# Fitting a nanobody to the methyltransferase RlmH

A protein surface that mixes greasy and charged side chains poses a double problem. A binder has to cover the nonpolar patches, yet any polar group it buries loses its water and needs a new partner. The helices and loops of our target, ribosomal RNA large subunit methyltransferase H (RlmH) from Thermoflavifilum, offer such a mixture.

Target sequence: MRIVIWAIAKKTAPGLEEAISEYEERLNRFIPMHTELIPPAQPTTDFQAARRIEADRVLQRLREKDYLVLLDEHGKAFSTSEWAAWMTERQMENISRLIFLIGGAYGVDKQLKQKARLMISLSRLTFPHQLARLILTEQLYRVFTILHHQPYHHES

Starting binder, a nanobody of 118 residues: QVQLQESGGGLVQAGGSLRLSCAASGTDLRFFIVGWYRQAPGKERELVAGILSGGATFYADSVKSRFTISRDNAKNTVYLQMNSLKPEDTAVYYCAALDFEGGGAEYWGQGTQVTVSS

A model of the two together, with the target as the first chain:
Amino acid sequence: MRIVIWAIAKKTAPGLEEAISEYEERLNRFIPMHTELIPPAQPTTDFQAARRIEADRVLQRLREKDYLVLLDEHGKAFSTSEWAAWMTERQMENISRLIFLIGGAYGVDKQLKQKARLMISLSRLTFPHQLARLILTEQLYRVFTILHHQPYHHES
Amino acid sequence: QVQLQESGGGLVQAGGSLRLSCAASGTDLRFFIVGWYRQAPGKERELVAGILSGGATFYADSVKSRFTISRDNAKNTVYLQMNSLKPEDTAVYYCAALDFEGGGAEYWGQGTQVTVSS
């Protein structure tokens, strides 16, 4: 199983590249992972059309044995321990790619919500969309430190 | 109880500096994402700067290079150093902490007023 982060964005948010790369490097020591930027729709006032274009680009990239997780503020909020238990279950399944999708500025089309196996929330605080990739990468690293009994995570 | 207490606000002339502090009790901020937010009259609250539990930092474009967030774990305190202040930085500044381990529970301070005069 590999972890893949899909972000609908033209570029990595300014000032975050080094921090994201550090956590990606650390996470790769536990499990193969990479991030792919998926082009957003061009600027438009027709938000439904933009969401559909972006959904089509995601659907074209999906394969058999992919497990799609959507990041959505209305998704399930996991504690770090719940994430660790959930990740253990996914590693025992016949999954080729575990995919975390960070949607674009227009939101996520219904087609993707129907295709997703899980919707999760990282935070109920208002954060800029660009920060989601950094938070997700750090939280995934934190989960794997727990799975491998490393000192990064402290039990509460 | 988790409690956050802001300090360091006040009146300052444009081009001046202030340092805000957010001291925590009832928890260890090492395990939290901590953010500084601000709200000007008639505007929505916005994230100004954030620091993740691992030490990575984030800044809004409007304050980048002028503001610096930092954390002193020994004092259980998060700081916002604000340099080259502008009148548009006038707002109530809030410290907030997000507990990912607790399923995304959030805690807020009471706020501190920052006023930048021309």
């Amino acid at each position: 199983m590999r972890i893949v982060i899909w972000a609908i964005a033209k570029k990595t948010a300014p000032g975050l590249e080094e921090a994201i790369s550090e956590y990606e490097e650390r996470l790769n020591r536990f499990i193969p992972m990479h991030t792919e930027l998926i082009p957003p729709a061009q600027p438009t006032t027709d938000f439904q059309a933009a969401r559909r274009i972006e959904a089509d680009r995601v659907l074209q990239r999906l394969r058999e044995k992919d497990y799609l997780v959507l990041l959505d503020e209305h998704g399930k909020a996991f504690s770090t321990s719940e994430w660790a238990a959930w990740m253990t279950e996914r590693q025992m399944e016949n999954i080729s790619r575990l995919i975390f999708l960070i949607g674009g500025a227009y939101g996520v089309d219904k087609q993707l919500k129907q295709k997703a196996r899980l919707m999760i929330s990282l935070s109920r605080l208002t954060f800029p969309h660009q920060l989601a990739r950094l938070i997700l990468t750090e939280q995934l690293y934190r989960v794997f430190t727990i799975l491998h009994h490393q000192p990064y995570h402290h039990e509460s | 109880q988790v409690q956050l207490q802001e300090s360091g606000g006040g009146l300052v002339q444009a081009g001046g500096s202030l340092r805000l502090s957010c001291a925590a009790s009832g928890t260890d901020l090492r395990f939290f994402i901590v953010g500084w937010y601000r709200q000007a009259p008639g505007k929505e609250r916005e994230l100004v700067a954030g620091i993740l539990s691992g030490g990575a930092t984030f800044y809004a474009d409007s304050v980048k290079s002028r503001f610096t967030i930092s954390r002193d774990n020994a004092k259980n305190t998060v700081y916002l150093q604000m340099n080259s202040l502008k009148p548009e930085d006038t707002a109530v500044y809030y410290c907030a902490a997000l507990d990912f381990e607790g399923g995304g529970a959030e805690y807020w301070g009471q706020g501190t007023q920052v006023t930048v005069s021309s």

Every structure and outcome here comes from computation, with no binding measured in the laboratory. Residues are numbered sequentially along each chain, without an antibody numbering scheme, and substitutions are always in the binder. Each round modifies the baseline, the best design so far, and is compared with it.

## Round 1: G55I

The starting binder has no reliable modelled pose, so G55 in CDR2 has no known partners. Replacing it with isoleucine ranks lower and is not kept. The pose stays uncertain, leaving no contacts to explain why.

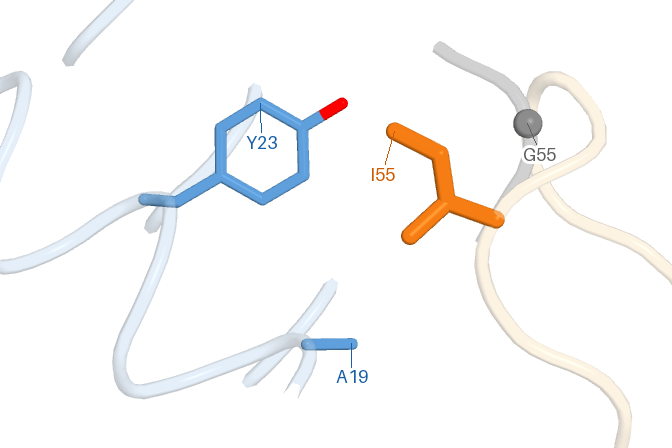
G55I near target A19 and Y23, with the old side chain in gray, the new one in orange and target residues in blue. Each close-up shows one of several predicted models, with close polar atoms joined by dashes; the text follows the consensus of the predictions, so the two can differ.

## Round 2: L52Y + L98P

L52 in CDR2 becomes tyrosine and L98 in CDR3 becomes proline, neither leucine having established contacts. The pair is predicted to be damaging and is dropped. With the binder still unplaced, the cause is unclear.

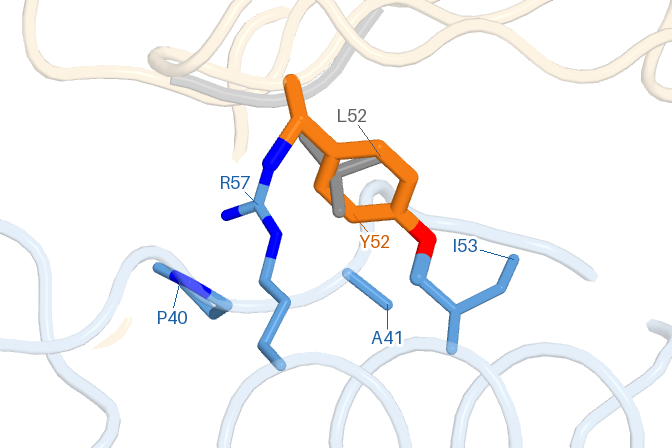
L52Y with target P40, A41, I53 and R57, the old binder laid onto the new pose.

## Round 3: F31P + L98D

Proline replaces F31 in CDR1 and aspartate replaces L98, again with no known partners to lose. This variant ranks lower, so the starting design remains the baseline. No dependable interface emerges to suggest a reason.

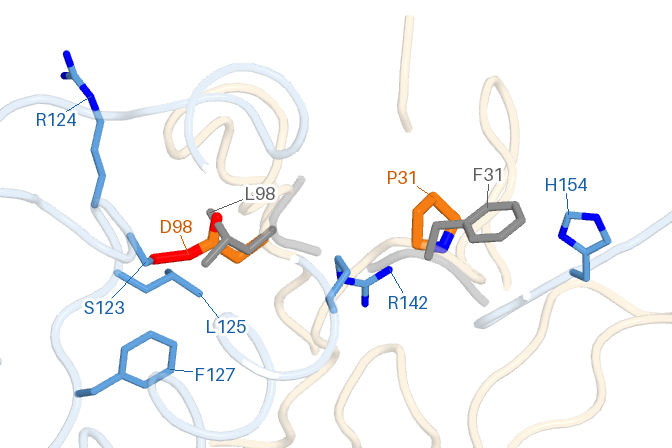
L98D and F31P with target S123, R124, L125, F127, R142 and H154.

## Round 4: I51K + A96L

I51 in CDR2 becomes lysine and A96 at the base of CDR3 becomes leucine. Neither old residue has an assignable contact. The combination ranks far higher and becomes the baseline.

The binder now has a credible pose, in which L96 packs against target L125 and K51 grazes target E155. The longer nonpolar side chain may supply a hydrophobic foothold, while lysine suits an acidic neighbor. Because they arrive together, neither can claim the gain alone.

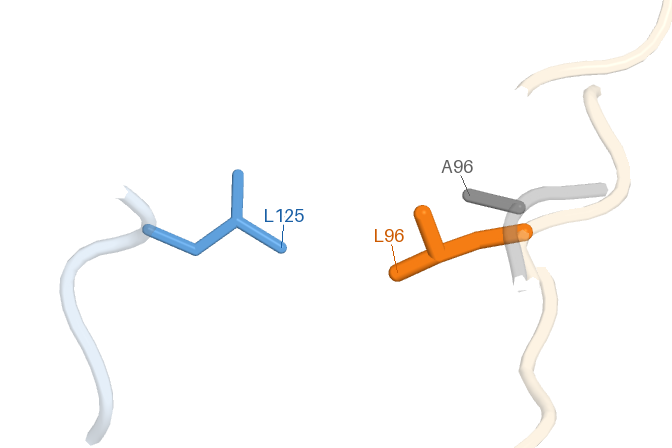
A96L beside target L125.

## Round 5: G54L

G54 in CDR2 hydrogen bonds to target Y23 and E138 through its backbone. Giving it a leucine side chain is predicted to be advantageous, and the substitution is carried forward.

L54 keeps the bond to E138 and settles against target Y23, Y141, Y152 and H153. Binder L52 and A56 also gain packing on Y23, although binder E101 loses a backbone bond to target T80. The likely benefit is that leucine covers aromatic surfaces that glycine leaves bare.

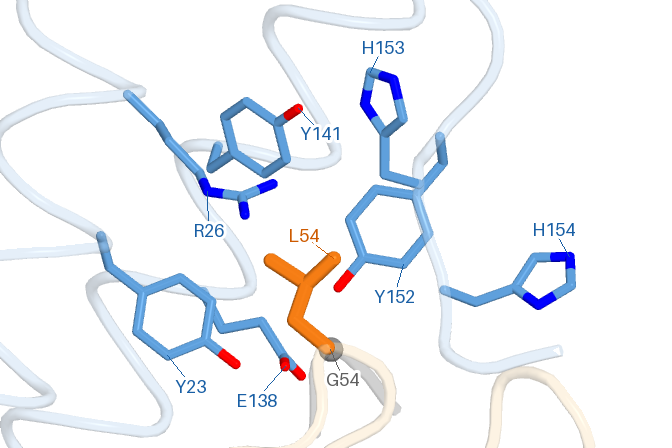
G54L with target Y23, R26, E138, Y141, Y152, H153 and H154.

## Round 6: L52T + S53A + G55K + E101D

In CDR2, L52 rests on target Y23, L134 and E138, S53 hydrogen bonds to target E138, Y152 and E155, and G55 skims target Y23 and E155. In CDR3, E101 forms a salt bridge with target R142. Changing them all ranks far lower, and the baseline stands.

A53 keeps only the backbone bond to E155. T52 hydrogen bonds to Y23 and still touches L134 and E138, K55 leans on E155, and D101 retains the salt bridge while bonding to target T80. Losing serine's polar network and leucine's bulk may outweigh the new contacts, though the effects cannot be separated.

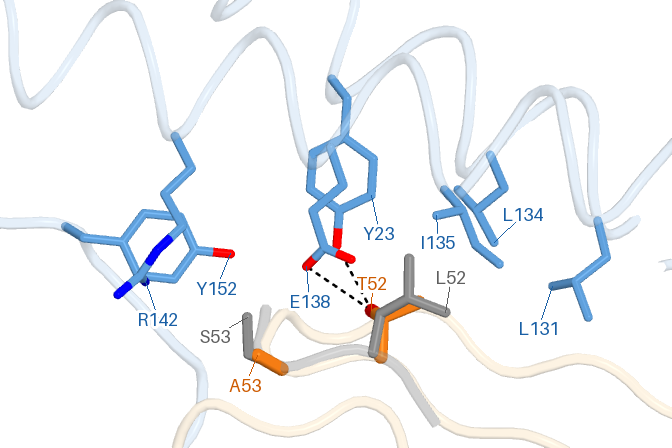
S53A and L52T with target Y23, L131, L134, I135, E138, R142 and Y152.

## Round 7: L52K + G55M

Lysine replaces L52, which lies against target Y23, L134 and E138, and methionine replaces the lightly contacting G55. The pair is predicted to be severely damaging and is discarded. The model can no longer place the binder reliably. A charge beside target L134 is a plausible cause, but methionine may contribute.

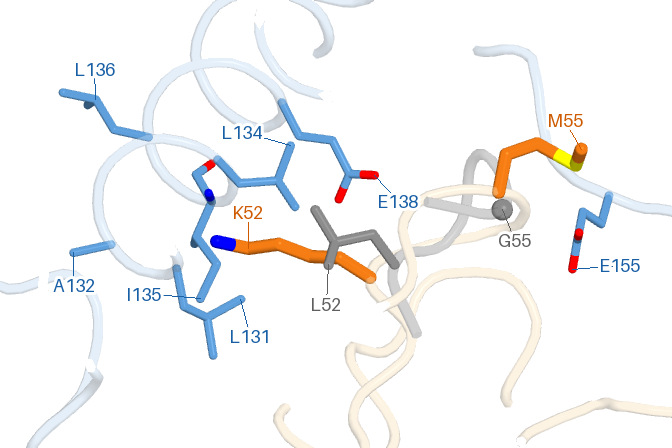
L52K and G55M laid onto the baseline's pose, with target L131, A132, L134, I135, L136, E138 and E155.

## Round 8: L52K + L54F + F100W + E106D

Besides the CDR2 leucines flanking target Y23, this round alters CDR3, where F100 packs on target L122, I135 and Q139, and E106 on target L125. The variant ranks far lower and is set aside. Its pose is unresolved. The larger rings might crowd the interface, but with L52K also present, this says little about them.

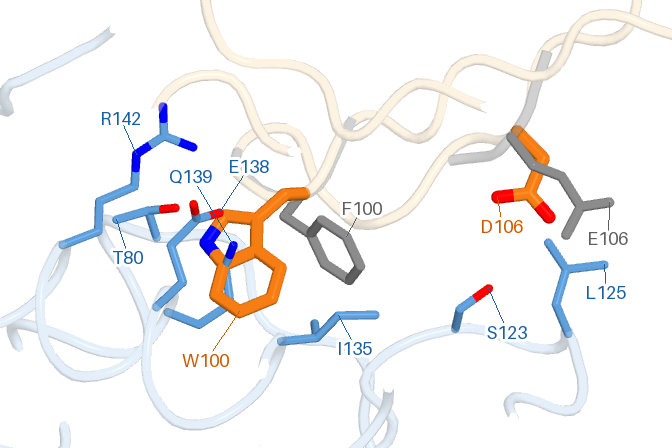
F100W and E106D laid onto the baseline's pose, with target T80, S123, L125, I135, E138, Q139 and R142.

## Round 9: F31L + L54I + G104N + E106V

F31 lies on target R142, Y152 and H154, and L54 sits among the target's aromatic rings. In CDR3, G104 brushes target L122 and S123, while E106 touches target L125. Together the substitutions are predicted to be highly damaging, and none is kept.

I54 shifts to target E22, Y23 and R26, and both it and binder S53 lose their backbone bonds to target E138. L31 stops packing on R142, while N104 meets L122 and V106 stays on L125. Isoleucine branches closer to the backbone than leucine, which may displace CDR2.

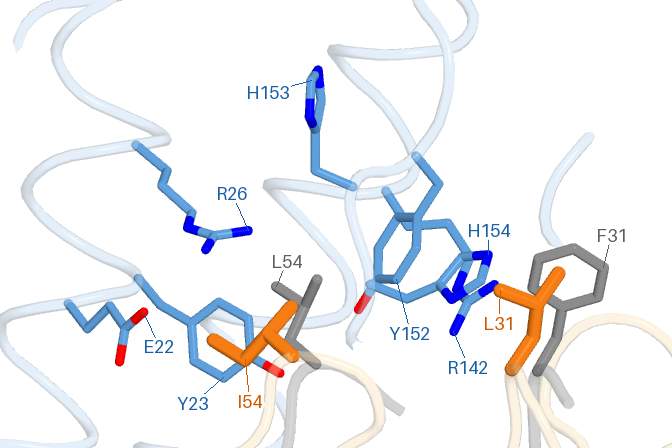
L54I and F31L with target E22, Y23, R26, R142, Y152, H153 and H154.

## Round 10: I33M + G55D

I33 in CDR1 contacts target I135, and G55 only grazes target Y23 and E155. Methionine and aspartate in their places are predicted to be tolerated, with essentially no change in rank, so the baseline stays.

M33 reaches target L131 as well as I135, while D55 remains peripheral. Among other shifts, binder K51 loses the salt bridge it has formed with E155, and binder L52 leaves Y23. Gains and losses may roughly cancel.

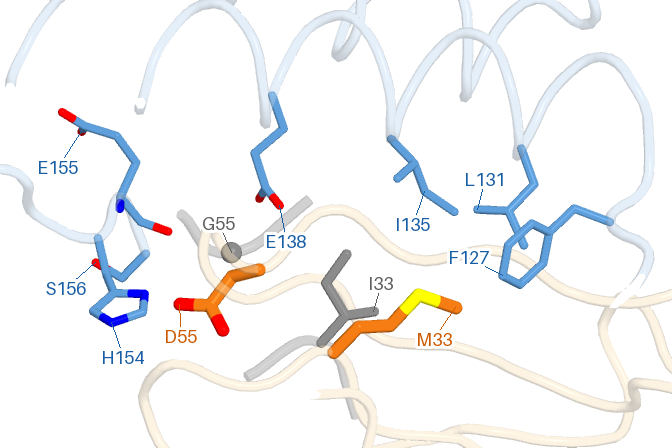
I33M and G55D with target F127, L131, I135, E138, H154, E155 and S156.

## Round 11: L52D + S53V + L54M + E101D

This round replaces the CDR2 stretch around target Y23 and E138 and shortens E101, the partner of target R142. The result ranks far lower and is not retained. No trustworthy pose remains. Aspartate at 52 would face the like charge of E138, and valine lacks serine's hydroxyl, so several causes are possible.

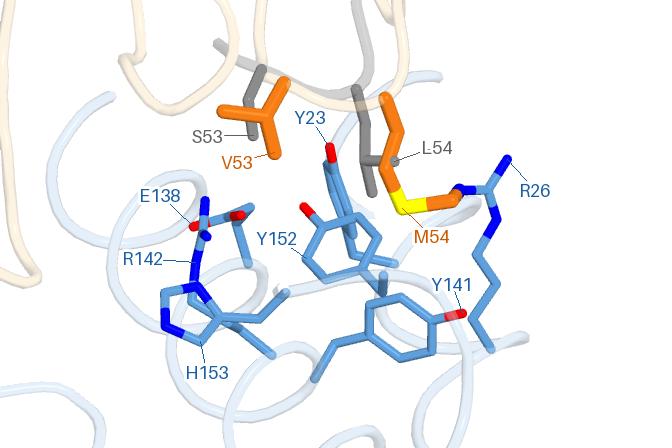
L54M and S53V with target Y23, R26, E138, Y141, R142, Y152 and H153.

## Round 12: L98F

L98 in CDR3 packs against target L125 and F127. Phenylalanine here ranks lower, and leucine stays.

F98 lies on target L122 and S123 instead, and across the interface binder L52 and A56 lose their packing on target Y23. The rigid ring may fit leucine's space poorly and nudge the whole binder, which suggests that shape matters as well as hydrophobicity.

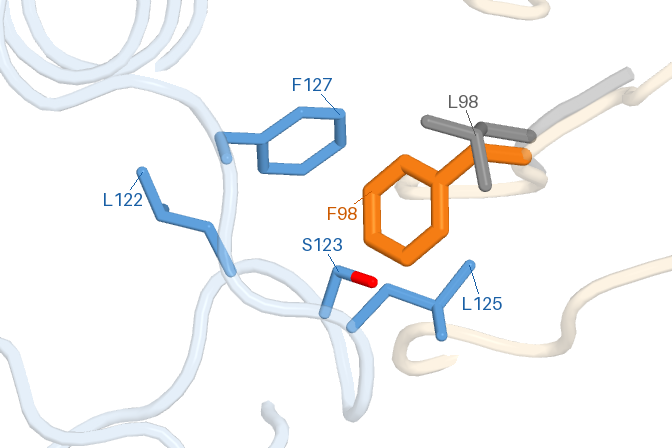
L98F with target L122, S123, L125 and F127.

## Round 13: L54D

L54 contacts target Y23, Y141, Y152 and H153, with its backbone bonded to target E138. Aspartate is predicted to be strongly damaging and is rejected.

D54 gains a salt bridge with target R26 and a hydrogen bond to Y23, but gives up Y141, H153 and E138. Backbone bonds from binder S53 to E138 and from binder F31 to target R142 also vanish. The new polar contacts apparently cannot repay the loss of leucine's fit.

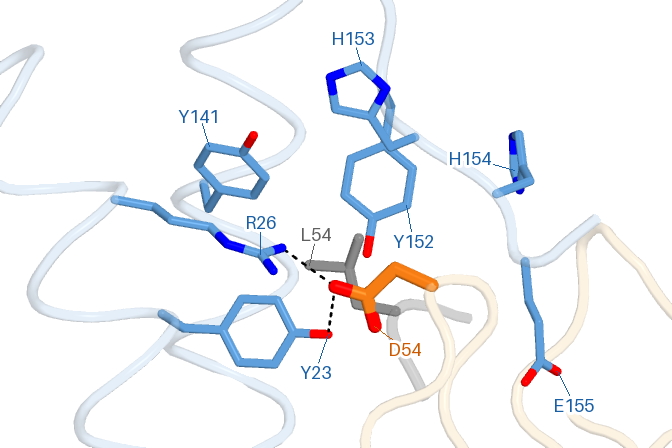
L54D with target Y23, R26, Y141, Y152, H153, H154 and E155.

## Round 14: T57R + F100Y + G102R + G104A

T57 in CDR2 just reaches target L16. In CDR3, F100 packs on target L122, I135 and Q139, G102 has no lasting partner, and G104 skims target L122 and S123. The new combination ranks higher and takes over as the baseline.

Y100 keeps the ring's packing and adds hydrogen bonds from its hydroxyl to the backbone of L122 and from its own backbone to target T80. Binder L54 also gains packing on target E138. R57, R102 and A104 engage no more than their predecessors. Tyrosine offers the most visible explanation, but replacing glycines could also steady the loop.

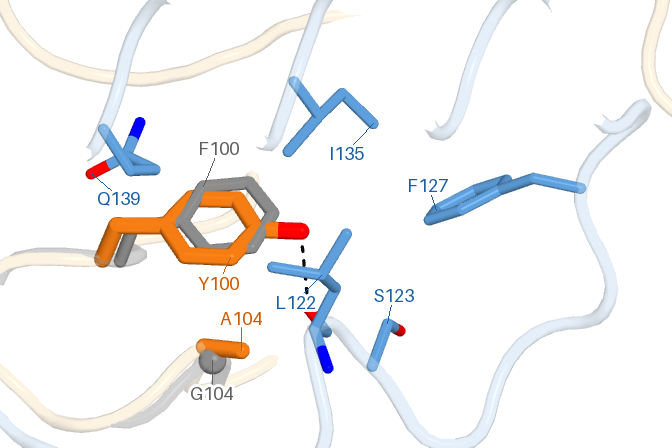
F100Y and G104A with target L122, S123, F127, I135 and Q139.

## Round 15: Y100F + G103R

Y100, whose hydroxyl bonds to the backbone of target L122, reverts to phenylalanine. G103, in faint contact with target A77, F78 and S79, becomes arginine. The rank holds about level, and the baseline is unchanged.

F100 loses the hydroxyl's bond but keeps its packing and its backbone link to target T80. R103 lies along A77 to S79 and forms a salt bridge with target E82. Either these effects offset each other or neither matters much.

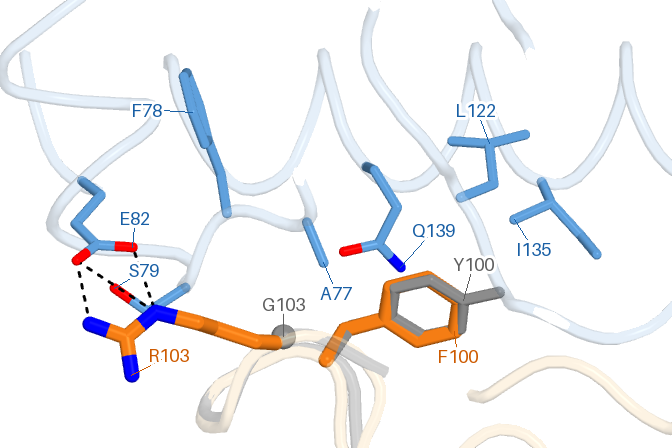
Y100F and G103R with target A77, F78, S79, E82, L122, I135 and Q139.

## Round 16: L52N

In the current baseline, L52 nestles against target Y23, L134, I135 and E138. Asparagine ranks far lower and is not adopted. The pose becomes uncertain. Since asparagine is close to leucine in size, its polar amide is the likely misfit in these mostly nonpolar surroundings.

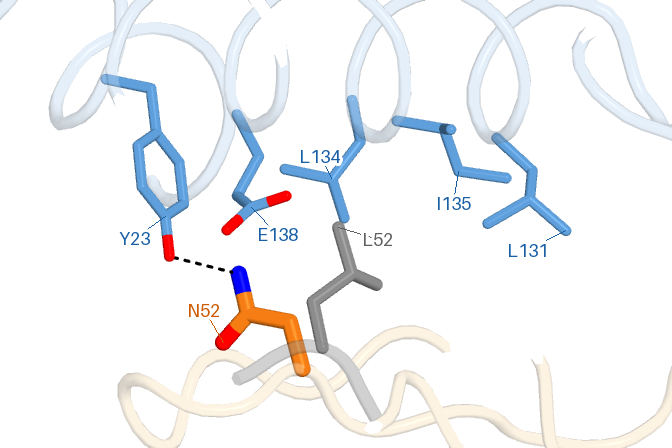
L52N with target Y23, L131, L134, I135 and E138.

## Round 17: L52K

Lysine now replaces L52 on its own, at the same patch of target Y23, L134, I135 and E138. It is predicted to be severely damaging, so leucine remains.

Again the binder cannot be placed with confidence. Even with acidic E138 nearby, burying a charge here probably costs too much. This substitution could by itself account for rounds 7 and 8, although their baseline was different.

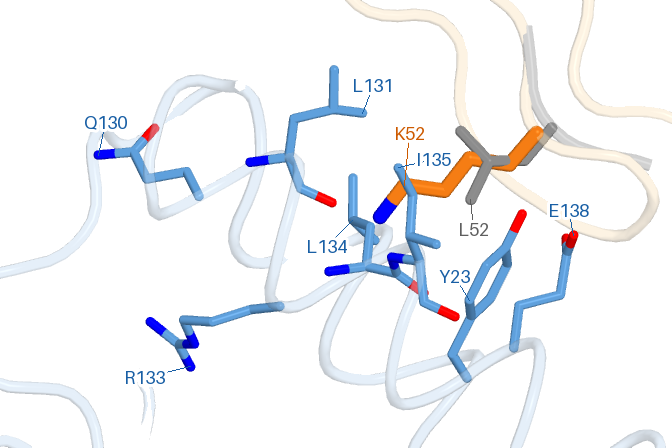
L52K laid onto the baseline's pose, with target Y23, Q130, L131, R133, L134, I135 and E138.

## Round 18: S53M + L54I + A56I + R57M

S53 hydrogen bonds to target E138, Y152 and E155, and L54 packs on target Y23, E138, Y141 and H153. A56 touches target Y23 and L134, while R57 grazes target L16. This more hydrophobic CDR2 ranks far lower and is dropped.

M53 touches E138 and Y152 without hydrogen bonding to them. I54 moves toward target R26, as in round 9, I56 trades L134 for target A19, and M57 stays marginal. Added nonpolar bulk seems a poor exchange for the loop's fit around E138, though no single substitution can be blamed.

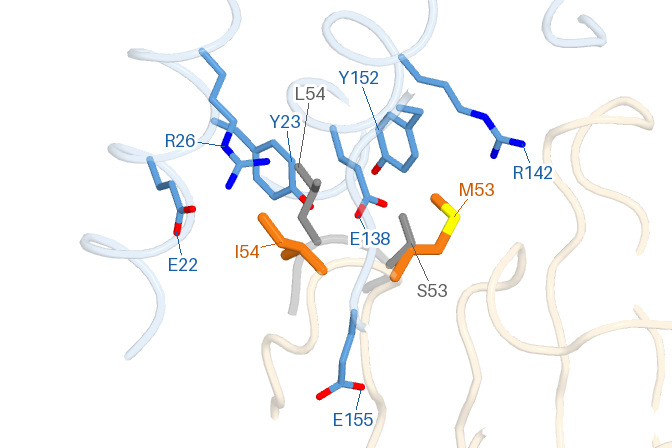
L54I and S53M with target E22, Y23, R26, E138, R142, Y152 and E155.

## The final design

The best design overall comes from round 14 and carries I51K + G54L + T57R + A96L + F100Y + G102R + G104A. It ranks far higher than the start and has a confidently predicted interface.

Final sequence: QVQLQESGGGLVQAGGSLRLSCAASGTDLRFFIVGWYRQAPGKERELVAGKLSLGARFYADSVKSRFTISRDNAKNTVYLQMNSLKPEDTAVYYCLALDYERGAAEYWGQGTQVTVSS

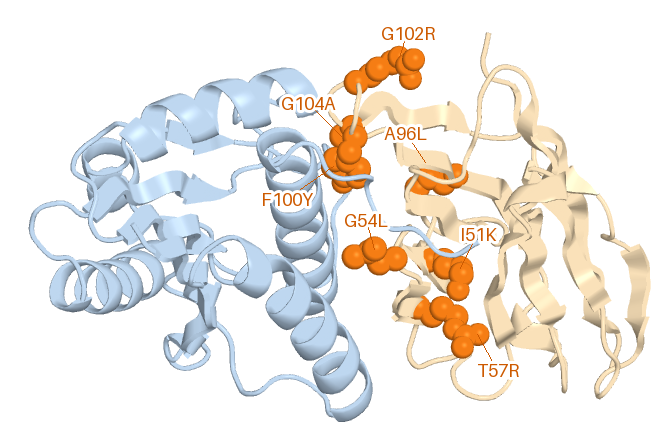
The final complex, with the target in pale blue, the binder in pale orange and side chains that differ from the start as orange spheres.

## What this target wants from a binder

The predictions favor a closely fitted CDR2, and the firmest evidence concerns its leucines. Binder L52 covers target Y23, L134 and I135, while binder L54 sits among target Y23, Y141 and H153. Between them, serine at 53 appears well suited to bonding with target E138 and Y152, though it is never changed alone.

In CDR3, the models favor leucines at 96 and 98 toward target L125, an aromatic ring at 100 against target L122, I135 and Q139, and an acid at 101 facing target R142. Binder F31, I33 and F58 add packing, and binder K51 pairs with target E155. Apart from L98, these assignments rest on modelled contacts or combined substitutions.

The predictions argue against polar or charged side chains at 52, aspartate at 54 and phenylalanine at 98, and more tentatively against isoleucine at 54 or removing the hydroxyl at 53. They favor nonpolar side chains of the right shape that leave the hydrogen bonds to target E138 intact.